The target is a MalT-like TPR region domain-containing protein from the Microgenomates group. Its site is a mostly helical surface that mixes hydrophobic and charged side chains.

Target sequence: MSSQKGREIHGRAAKIREEGKHLEALQLQDEATLAYQKDKDILGLAEILADRSLVLRHLFDETDDKNFLIIAKHEMMASVEMAEQSGSKEALALPYFNLAKIQQDLEELDAAVSSYQKAVDSQTQNPTPEHNRPAVLLDMQIHLATCQYQAGDKLALDRALQALALLEEANEVKYNKDVWLSGGHMRITQILKEDDPEKAAEHLQKAKEIIDANPDLKLRKGQWEKLAASFKQN

Starting minibinder, 76 residues: MSVKLLLKEYIAFLKRLIESFDNDYIFEIERLIEIAEDLSKSGSKRTKKAVKDIKKAFRNSDLTPEEVLEKLEKII

The two are predicted to dock like this:
Amino acid sequence: MSSQKGREIHGRAAKIREEGKHLEALQLQDEATLAYQKDKDILGLAEILADRSLVLRHLFDETDDKNFLIIAKHEMMASVEMAEQSGSKEALALPYFNLAKIQQDLEELDAAVSSYQKAVDSQTQNPTPEHNRPAVLLDMQIHLATCQYQAGDKLALDRALQALALLEEANEVKYNKDVWLSGGHMRITQILKEDDPEKAAEHLQKAKEIIDANPDLKLRKGQWEKLAASFKQN
Amino acid sequence: MSVKLLLKEYIAFLKRLIESFDNDYIFEIERLIEIAEDLSKSGSKRTKKAVKDIKKAFRNSDLTPEEVLEKLEKII
């Protein structure tokens, strides 16, 4: 069942979130939650919980307070639960993928691997309709493999490199490829930083080349600068 | 914005949710308790015990949802 009122308030919340007005966005998201609950729109509940988690992740980026990520984790756990209760198998991949990223950032690596694996399996078996393209699955596989490497599976590096190579050859919109390739190179940089610093530096440089060539990748530029600084400190 | 302000605003929202005729608030209360428990891991022994006691009491039906919110608000 689709809640027209919930969708309307949700759309307003998304605009406010994009403006960086975190508290106002969270308050509108609460109002959308009430409307979705009243109308029994289970997929709407899954989506609004994910949007709340995004605001909390931005607050973490701004404050470095990991407690925002802890709250975001619980929001995404609830989002996954709502997606599973919906009975729509095509609604599972993205909630699990988003949960996995938060778990990884909290250094809960075993949980993150499990959630990434569920995202990859769900996207393989029941792809999300709006994202049923090979490049989306390849990006998820890069996330899974690099997280598996962090968790101790050194054979996962080969899987990450293979997925990255396939992504480079994938037929996908240039902007999306630039986002996912630069992100993939930086993930490989992060996992190899101590194990193979020379190879990590090669991937760091490849990410820089993509980011410098595309001025629209402003978020990636900031992420790259943080990652590069961590190399200089060591 | 602080985590404390965010949680206080969320508790205020849940109090309004409890007052609505549509009573799907139990899942939200349980989630808030899990959030509080997870956050308390870096806190004092007193705070950890208080949250644990609230969780147990809610599961045993010894506290109403509103009583849980009032107790959590004092801890946060």
């Amino acid at each position: 069942m689709s809640s027209q009122k919930g969708r309307e308030i949700h759309g307003r919340a998304a605009k406010i979130r994009e403006e960086g007005k975190h508290l106002e966005a969270l308050q509108l998201q609460d109002e959308a939650t009430l409307a979705y609950q009243k109308d029994k729109d289970i997929l709407g509940l899954a989506e609004i919980l994910a949007d709340r988690s995004l605001v909390l992740r931005h607050l973490f980026d701004e404050t470095d307070d990991k407690n925002f990520l802890i709250i975001a984790k619980h929001e995404m756990m609830a989002s996954v639960e709502m997606a599973e209760q919906s009975g729509s198998k095509e609604a599972l991949a993205l909630p699990y993928f988003n949960l996995a990223k938060i778990q990884q950032d909290l250094e809960e690596l075993d949980a993150a691997v499990s959630s990434y694996q569920k995202a990859v399996d769900s996207q393989t078996q029941n792809p999300t309709p709006e994202h049923n393209r090979p490049a989306v699955l390849l990006d998820m596989q890069i996330h899974l493999a690099t997280c598996q490497y962090q968790a101790g599976d050194k054979l996962a590096l080969d899987r990450a490199l293979q997925a990255l190579a396939l992504l480079e050859e994938a037929n996908e919109v240039k902007y999306n490829k630039d986002v996912w390739l630069s992100g993939g190179h930086m993930r490989i940089t992060q996992i190899l930083k101590e194990d193979d610093p020379e190879k990590a530096a090669e991937h760091l440089q490849k990410a820089k080349e993509i980011i410098d060539a595309n001025p629209d990748l402003k978020l990636r530029k900031g992420q790259w600068e943080k990652l590069a600084a961590s190399f200089k400190q060591n | 914005m602080s985590v404390k302000l965010l949680l206080k605003e969320y508790i205020a929202f849940l109090k309004r949710l409890i007052e609505s005729f549509d009573n799907d608030y139990i899942f939200e209360i349980e989630r808030l308790i899990e959030i509080a428990e997870d956050l308390s891991k870096s806190g004092s022994k007193r705070t950890k015990k208080a949250v644990k006691d609230i969780k147990k009491a809610f599961r045993n039906s010894d506290l109403t949802p509103e009583e849980v919110l009032e107790k959590l608000e004092k801890i946060i």

Every structure and verdict here comes from prediction, with no affinity measured. Each mutant carries edits to the parent, the best binder so far, and the contact partners named are always target residues.

What comes of changing valine 3 to isoleucine, aspartate 24 to threonine, glutamate 34 to aspartate and isoleucine 35 to leucine? Val3, in the binder's first helix, rests on target Asn67 and Phe68, and Ile35, in its second, on Ile71 and His74. Asp24 and Glu34 only graze Gln37 and His74, respectively. The mutant underperforms in silico. Ile3 and Leu35 keep the old partners, and Leu35 adds Ile70, but binder Leu7 and Phe27 lose packing, so the altered shapes may disturb the fit elsewhere.

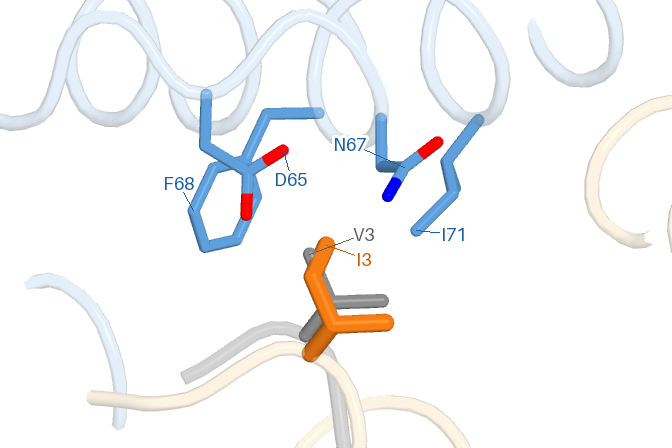
Valine 3 (gray, old) to isoleucine (orange, new), with target Asp65, Asn67, Phe68 and Ile71 in blue. These views use one predicted model apiece and draw its polar contacts as dashes; the text follows the consensus of the predictions, so the two can differ.

How does the first helix take leucine 6 to isoleucine, tyrosine 10 to glycine, arginine 16 to glutamate and leucine 17 to methionine? Leu6 lies against target Leu26 and Phe68, Tyr10 brushes Asp30 and Arg52, Arg16 forms a salt bridge with Glu31, and Leu17 meets Leu34. The edits are predicted to impair binding severely. Ile6 keeps its partners, but Gly10 and Glu16 have no lasting contact. The broken salt bridge probably contributes, and glycine may loosen the helix.

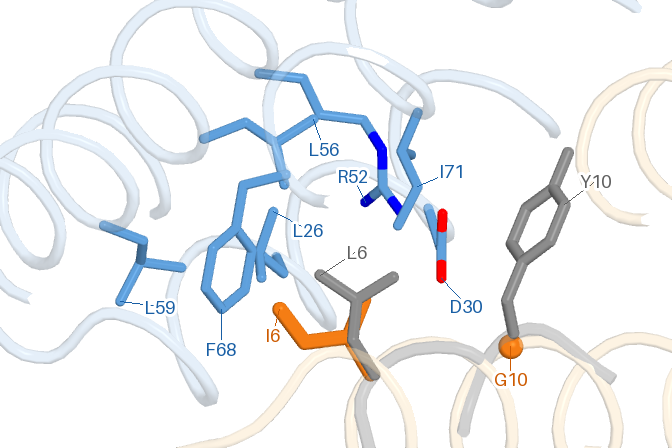
Leucine 6 to isoleucine and tyrosine 10 to glycine, near target Leu26, Asp30, Arg52 and Phe68.

What about leucine 6 to glutamine, tyrosine 10 to methionine, phenylalanine 13 to leucine and glutamate 28 to methionine? Beyond the Leu6 and Tyr10 contacts just described, Phe13 covers target Asp30 and Leu34, and Glu28 hydrogen-bonds to Gln37. The calculation strongly disfavors this mutant and cannot place it reliably. A polar residue at 6 and a smaller one at 13 may weaken the helix's hydrophobic face.

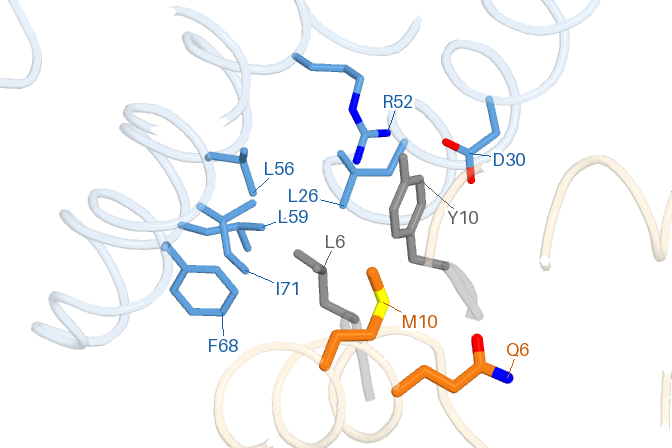
Leucine 6 to glutamine and tyrosine 10 to methionine, near target Leu26, Asp30 and Phe68.

What follows from aspartate 22 to tryptophan, aspartate 24 to tyrosine, aspartate 38 to serine and leucine 39 to arginine? The loop residues Asp22 and Asp24 skim target Lys38 and Gln37. Asp38 leans on Ile70 and His74, pairs with Lys73 and hydrogen-bonds to His74, while Leu39 contacts Asn67 and Ile70. By the model, binding is far less likely. No dependable arrangement emerges, perhaps because serine cannot keep the salt bridge and arginine brings charge against Ile70.

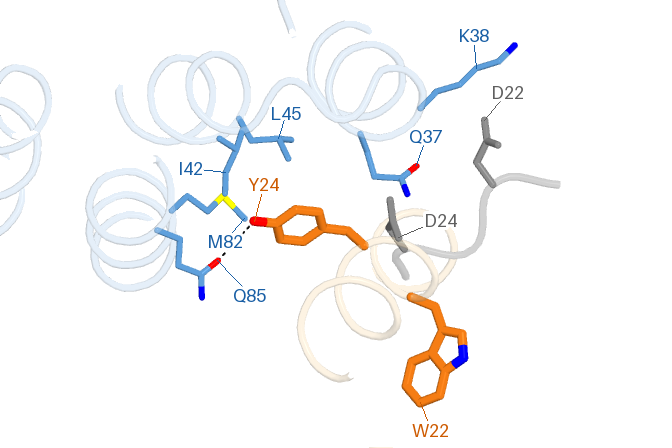
Aspartate 24 to tyrosine and aspartate 22 to tryptophan, with target Gln37, Lys38 and Met82.

How do leucine 17 to glutamine, glutamate 34 to asparagine and aspartate 38 to glutamate fare? Leu17 sits on target Leu34, Glu34 just reaches His74, and Asp38 engages Ile70, Lys73 and His74. This mutant outperforms the parent in silico and replaces it. Gln17 still meets Leu34, and Glu38 keeps the salt bridge and hydrogen bond, although near the like-charged target Glu108. Binder Tyr25 gains Leu34, while Phe27 loses packing and Arg31 its salt bridge to Glu75. The longer acid may reach its partners more comfortably, but the contacts do not clearly explain the gain.

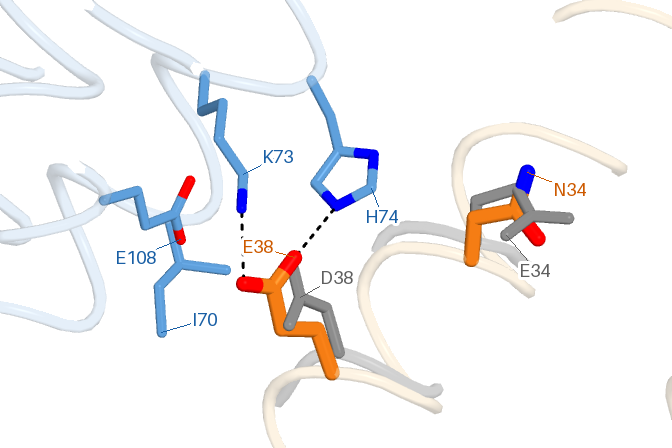
Aspartate 38 to glutamate and glutamate 34 to asparagine, with target Ile70, Lys73, His74 and Glu108.

What happens with glutamine 17 to isoleucine, asparagine 34 to serine and glutamate 38 to tyrosine? Gln17 touches target Leu34, Asn34 grazes His74, and Glu38 holds Lys73 and His74. The combination is computed to be highly unfavorable, with no reliable docking. Tyrosine is bulky and uncharged, so losing the Lys73 pairing is a plausible cause.

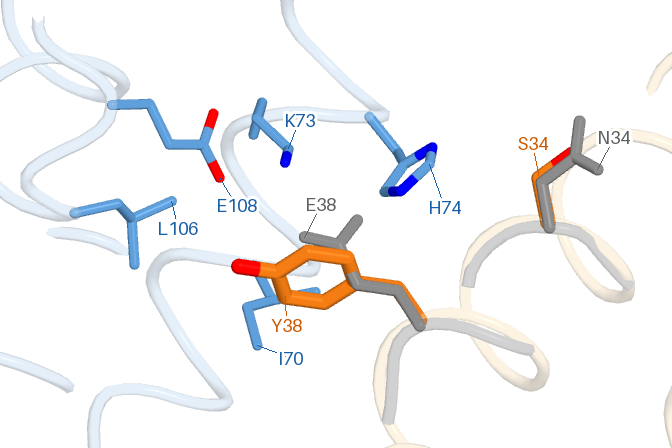
Glutamate 38 to tyrosine and asparagine 34 to serine, overlaid on the parent's pose near target Lys73 and His74.

How does the parent respond to glutamate 9 to aspartate, tyrosine 10 to asparagine, arginine 31 to proline and isoleucine 35 to lysine? Glu9 contacts target Leu23, Tyr10 now meets Asp30, Arg31 lies along His74 and Ala78, and Ile35 rests on Ile71 and His74. The mutant underperforms badly in silico, and its position is uncertain. Proline probably disrupts the second helix, while lysine puts charge into a hydrophobic contact.

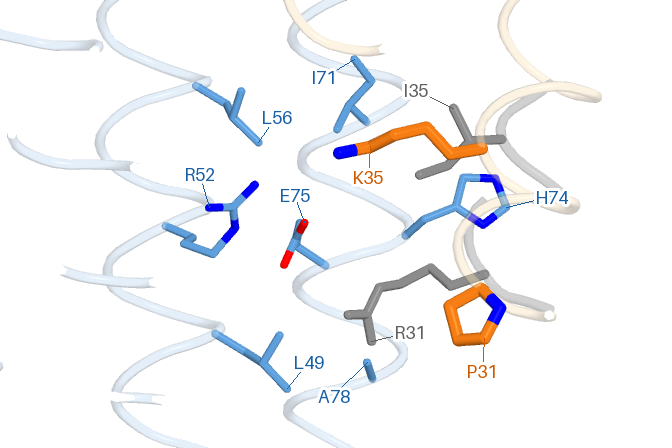
Arginine 31 to proline and isoleucine 35 to lysine, overlaid on the parent's pose near target Ile71, His74 and Ala78.

What is the effect of glutamine 17 to asparagine, phenylalanine 27 to tyrosine, isoleucine 35 to leucine and glutamate 38 to leucine? Phe27 has no consistent partner, whereas Gln17 meets target Leu34, Ile35 meets Ile71 and His74, and Glu38 pairs with Lys73. Predicted binding is greatly impaired, and no convincing complex forms. Leucine at 38 can supply neither a salt bridge nor a side-chain hydrogen bond, which may be part of the cost.

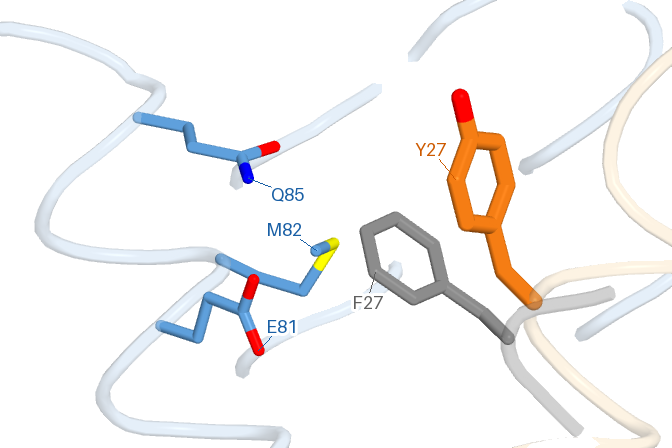
Phenylalanine 27 to tyrosine, overlaid on the parent's pose near target Glu81, Met82 and Gln85.

And what of glutamate 28 to isoleucine, arginine 31 to leucine and glutamate 38 to arginine? Along the second helix, Glu28 hydrogen-bonds to target Gln37, Arg31 covers His74 and Ala78, and Glu38 bridges to Lys73. The edits are heavily disfavored by the calculation, which settles on no binding mode. Arg38 would face a positive lysine, likely turning attraction into repulsion.

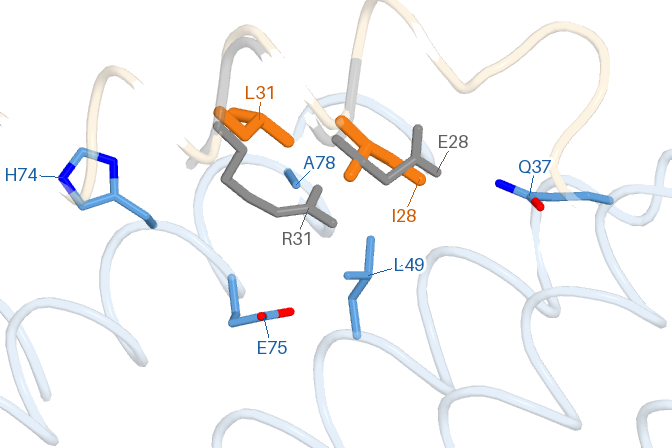
Arginine 31 to leucine and glutamate 28 to isoleucine, overlaid on the parent's pose near target Gln37, His74 and Ala78.

What results from serine 2 to threonine, glutamate 9 to leucine, tyrosine 25 to phenylalanine and leucine 72 to phenylalanine? Ser2 brushes target Phe68, Glu9 contacts Leu23, and the loop residue Tyr25 contacts Leu34. Leu72, in the fourth helix, has no regular target partner. These edits are predicted to improve binding, and the mutant becomes the parent. Phe25 lies against Gln37, Thr2 and Leu9 touch only lightly, and Phe72 stays off the interface. Binder Leu6 trades Leu26 for Ile71, Phe13 adds Thr33 and Arg16 pairs with Glu31, while Leu7 and Tyr10 lose packing. A subtle reseating of the first helix may be responsible, though no single edit can be credited.

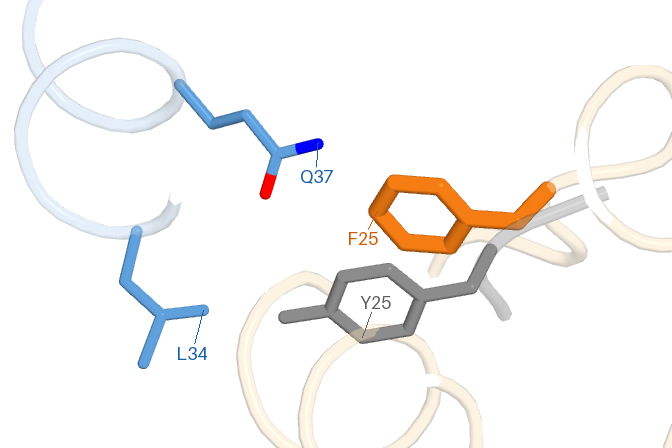
Tyrosine 25 to phenylalanine, with target Leu34 and Gln37.

How do valine 3 to isoleucine, arginine 31 to lysine, glutamate 38 to arginine and leucine 39 to methionine compare? Val3 rests on target Asn67 and Phe68, Arg31 on His74 and Ala78, and Leu39 on Asn67, Ile70 and Ile71, while Glu38 pairs with Lys73. The mutant is much less likely to bind, by the model, and lacks a trustworthy placement. The other edits being conservative, charge reversal at 38 is the leading suspect.

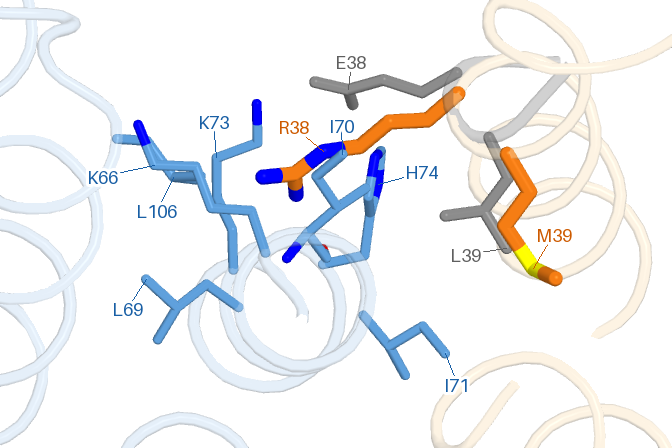
Glutamate 38 to arginine and leucine 39 to methionine, overlaid on the parent's pose near target Ile70, Lys73 and His74.

What about glutamine 17 to serine, phenylalanine 25 to serine, asparagine 34 to histidine and isoleucine 35 to histidine? Gln17 now hydrogen-bonds to target Gln37, which Phe25 also touches. Asn34 skims His74, and Ile35 fits against Ile71 and His74. The set is computed to be very unfavorable, leaving the complex unresolved. The serines may be too short to reach Gln37, and histidine too polar for Ile71.

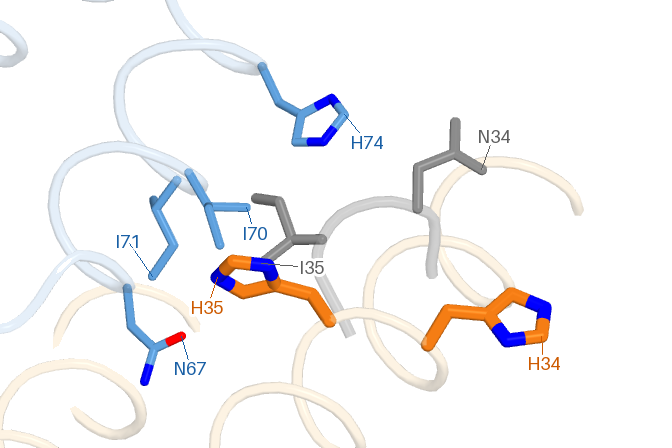
Isoleucine 35 to histidine and asparagine 34 to histidine, with target Ile70, Ile71 and His74.

Where do valine 3 to tryptophan, leucine 7 to phenylalanine, phenylalanine 13 to glutamate and glutamate 38 to asparagine lead? Val3 meets target Asn67 and Phe68, Leu7 grazes Ile71, Phe13 spans Asp30, Thr33 and Leu34, and Glu38 holds Lys73. In silico, the mutant underperforms by a wide margin and finds no clear seat. Glu13 would put an acid beside target Asp30 and Asn38 would forfeit the salt bridge, and either could hurt.

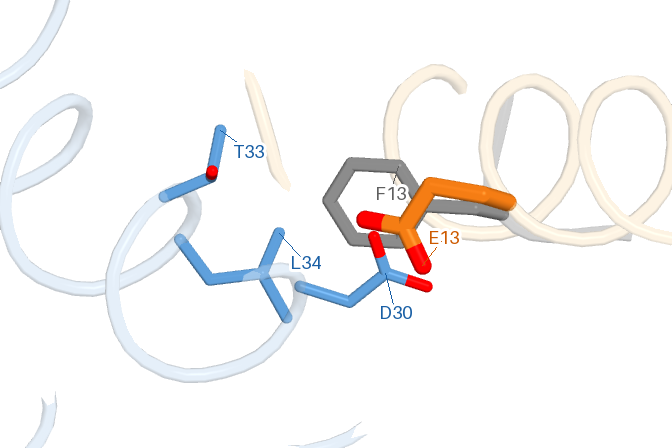
Phenylalanine 13 to glutamate, overlaid on the parent's pose near target Asp30, Thr33 and Leu34.

What happens with valine 3 to asparagine, leucine 6 to alanine, glutamate 28 to phenylalanine and glutamate 38 to arginine? Val3 and Leu6 share target Phe68, with Leu6 also reaching Leu56 and Ile71. Glu28 brushes Gln37, and Glu38 pairs with Lys73. The edits are predicted to impair binding sharply, and no contacts can be assigned with confidence. Reduced hydrophobic cover around Phe68 probably compounds the charge reversal.

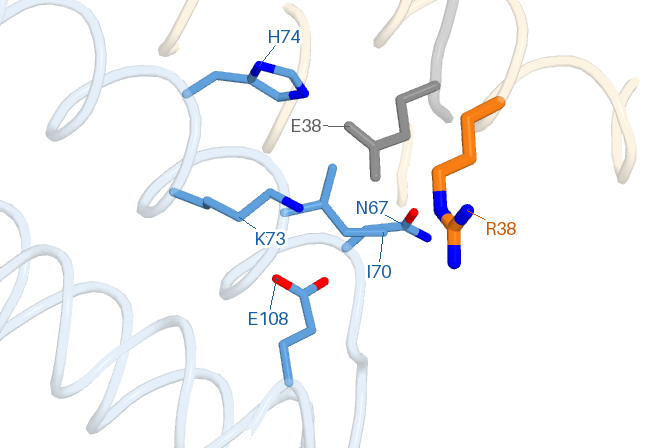
Glutamate 38 to arginine, with target Ile70, Lys73, His74 and Glu108.

How does the binder take phenylalanine 21 to tryptophan, asparagine 34 to serine and leucine 39 to tyrosine? Phe21 lies across target Leu34, Gln37 and Lys38, Asn34 grazes His74, and Leu39 nestles among Asn67, Ile70 and Ile71. The calculation strongly disfavors the result. The binder shifts, with Trp21 on Leu34, Ala35 and Lys38 and Tyr39 left without a stable partner. The larger side chains may not fit the parent's arrangement.

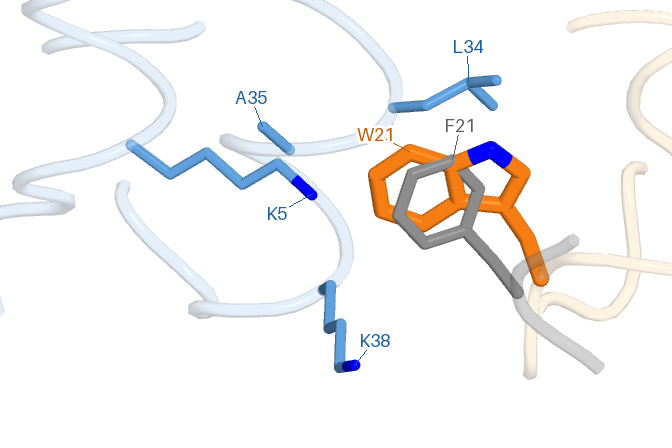
Phenylalanine 21 to tryptophan, with the parent overlaid on the mutant's pose near target Leu34, Ala35 and Lys38.

What comes of methionine 1 to glutamate, phenylalanine 13 to tyrosine, phenylalanine 21 to tyrosine and asparagine 34 to leucine? Met1 covers target Leu23, Leu59 and Phe68, both phenylalanines contact Leu34 and its neighbors, and Asn34 skims His74. By the model, this mutant is far less likely to bind. Glu1 sits near the like-charged Asp65, and Tyr13 hydrogen-bonds to the Asp30 backbone but gives up Thr33 and Leu34. Tyr21 loses Gln37, and binder Leu6 exchanges its partners for Leu26. Lost hydrophobic packing seems to outweigh the new bond.

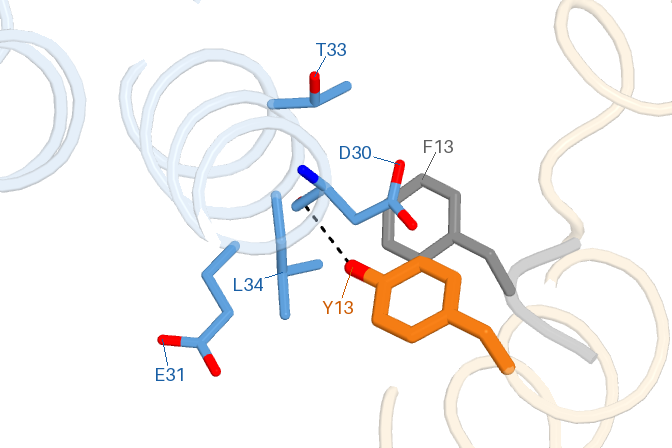
Phenylalanine 13 to tyrosine, with target Asp30, Glu31, Thr33 and Leu34.

How do methionine 1 to isoleucine, threonine 2 to serine, arginine 31 to methionine and glutamate 38 to arginine fare? Met1 rests on target Leu23, Leu59 and Phe68, Thr2 brushes Phe68, Arg31 meets His74 and Ala78, and Glu38 bridges to Lys73. They are computed to be deeply unfavorable. As with every mutant carrying Arg38, the placement is unreliable, which fits repulsion from Lys73, although that edit is never isolated.

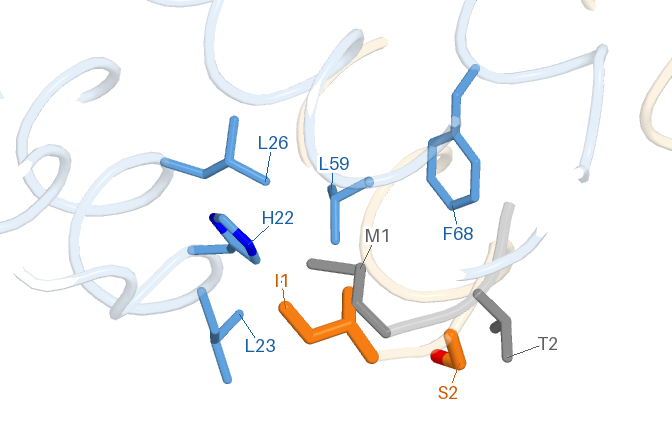
Methionine 1 to isoleucine and threonine 2 to serine, with target Leu23, Leu59 and Phe68.

What follows from leucine 6 to glutamine, tyrosine 10 to glutamate, phenylalanine 13 to leucine and arginine 31 to glutamate? Leu6 contacts target Leu56, Phe68 and Ile71, Tyr10 grazes Arg52 and Glu75, Phe13 covers Asp30, Thr33 and Leu34, and Arg31 lies along His74 and Ala78. The mutant greatly underperforms in silico, with no well-defined complex. Hydrophobic packing probably suffers, and the added acids may repel target Glu75.

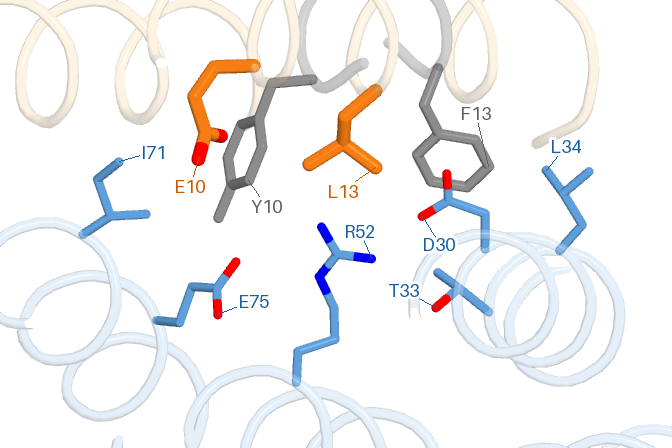
Phenylalanine 13 to leucine and tyrosine 10 to glutamate, overlaid on the parent's pose near target Asp30, Leu34, Arg52 and Glu75.

The best design overall combines the Gln17, Asn34 and Glu38 edits with Thr2, Leu9, Phe25 and Phe72, and its interface is confidently predicted.

Final sequence: MTVKLLLKLYIAFLKRQIESFDNDFIFEIERLINIAEELSKSGSKRTKKAVKDIKKAFRNSDLTPEEVLEKFEKII

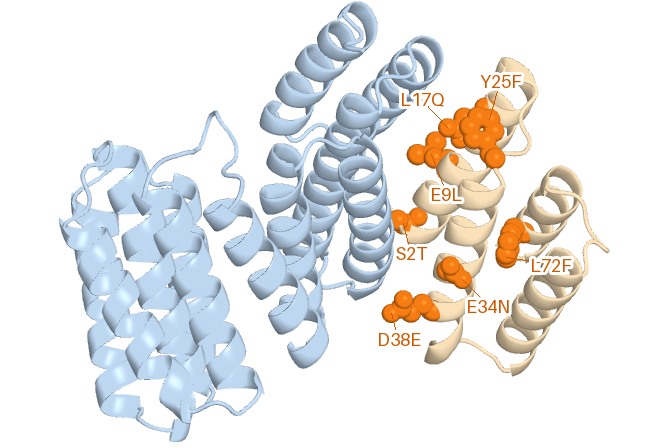
The final complex, with the target pale blue, the binder pale orange and side chains that differ from the start as orange spheres.

The predictions favor a binder that lays two helices across this site, with hydrophobic contacts supported by matched charges. Because edits always come in groups, the needs of each position are inferred. Nonpolar binder Met1, Val3 and Leu6 gather around target Phe68, and aliphatic Ile35 and Leu39 cover the stretch around target Ile70 and Ile71. Phenylalanines at 13, 21 and 25 suit the surface around target Leu34 and Gln37, and the long Arg31 side chain lies along target His74 and Ala78.

Among polar contacts, the calculation favors an acid at binder position 38 for target Lys73 and His74, since every mutant lacking one fares far worse. Binder Arg16 supplies a positive charge for target Glu31, and Gln17 a hydrogen bond to target Gln37. The predictions argue against reversing those charges, putting polar or bulkier side chains at the hydrophobic positions, and introducing glycine or proline into the contacting helices.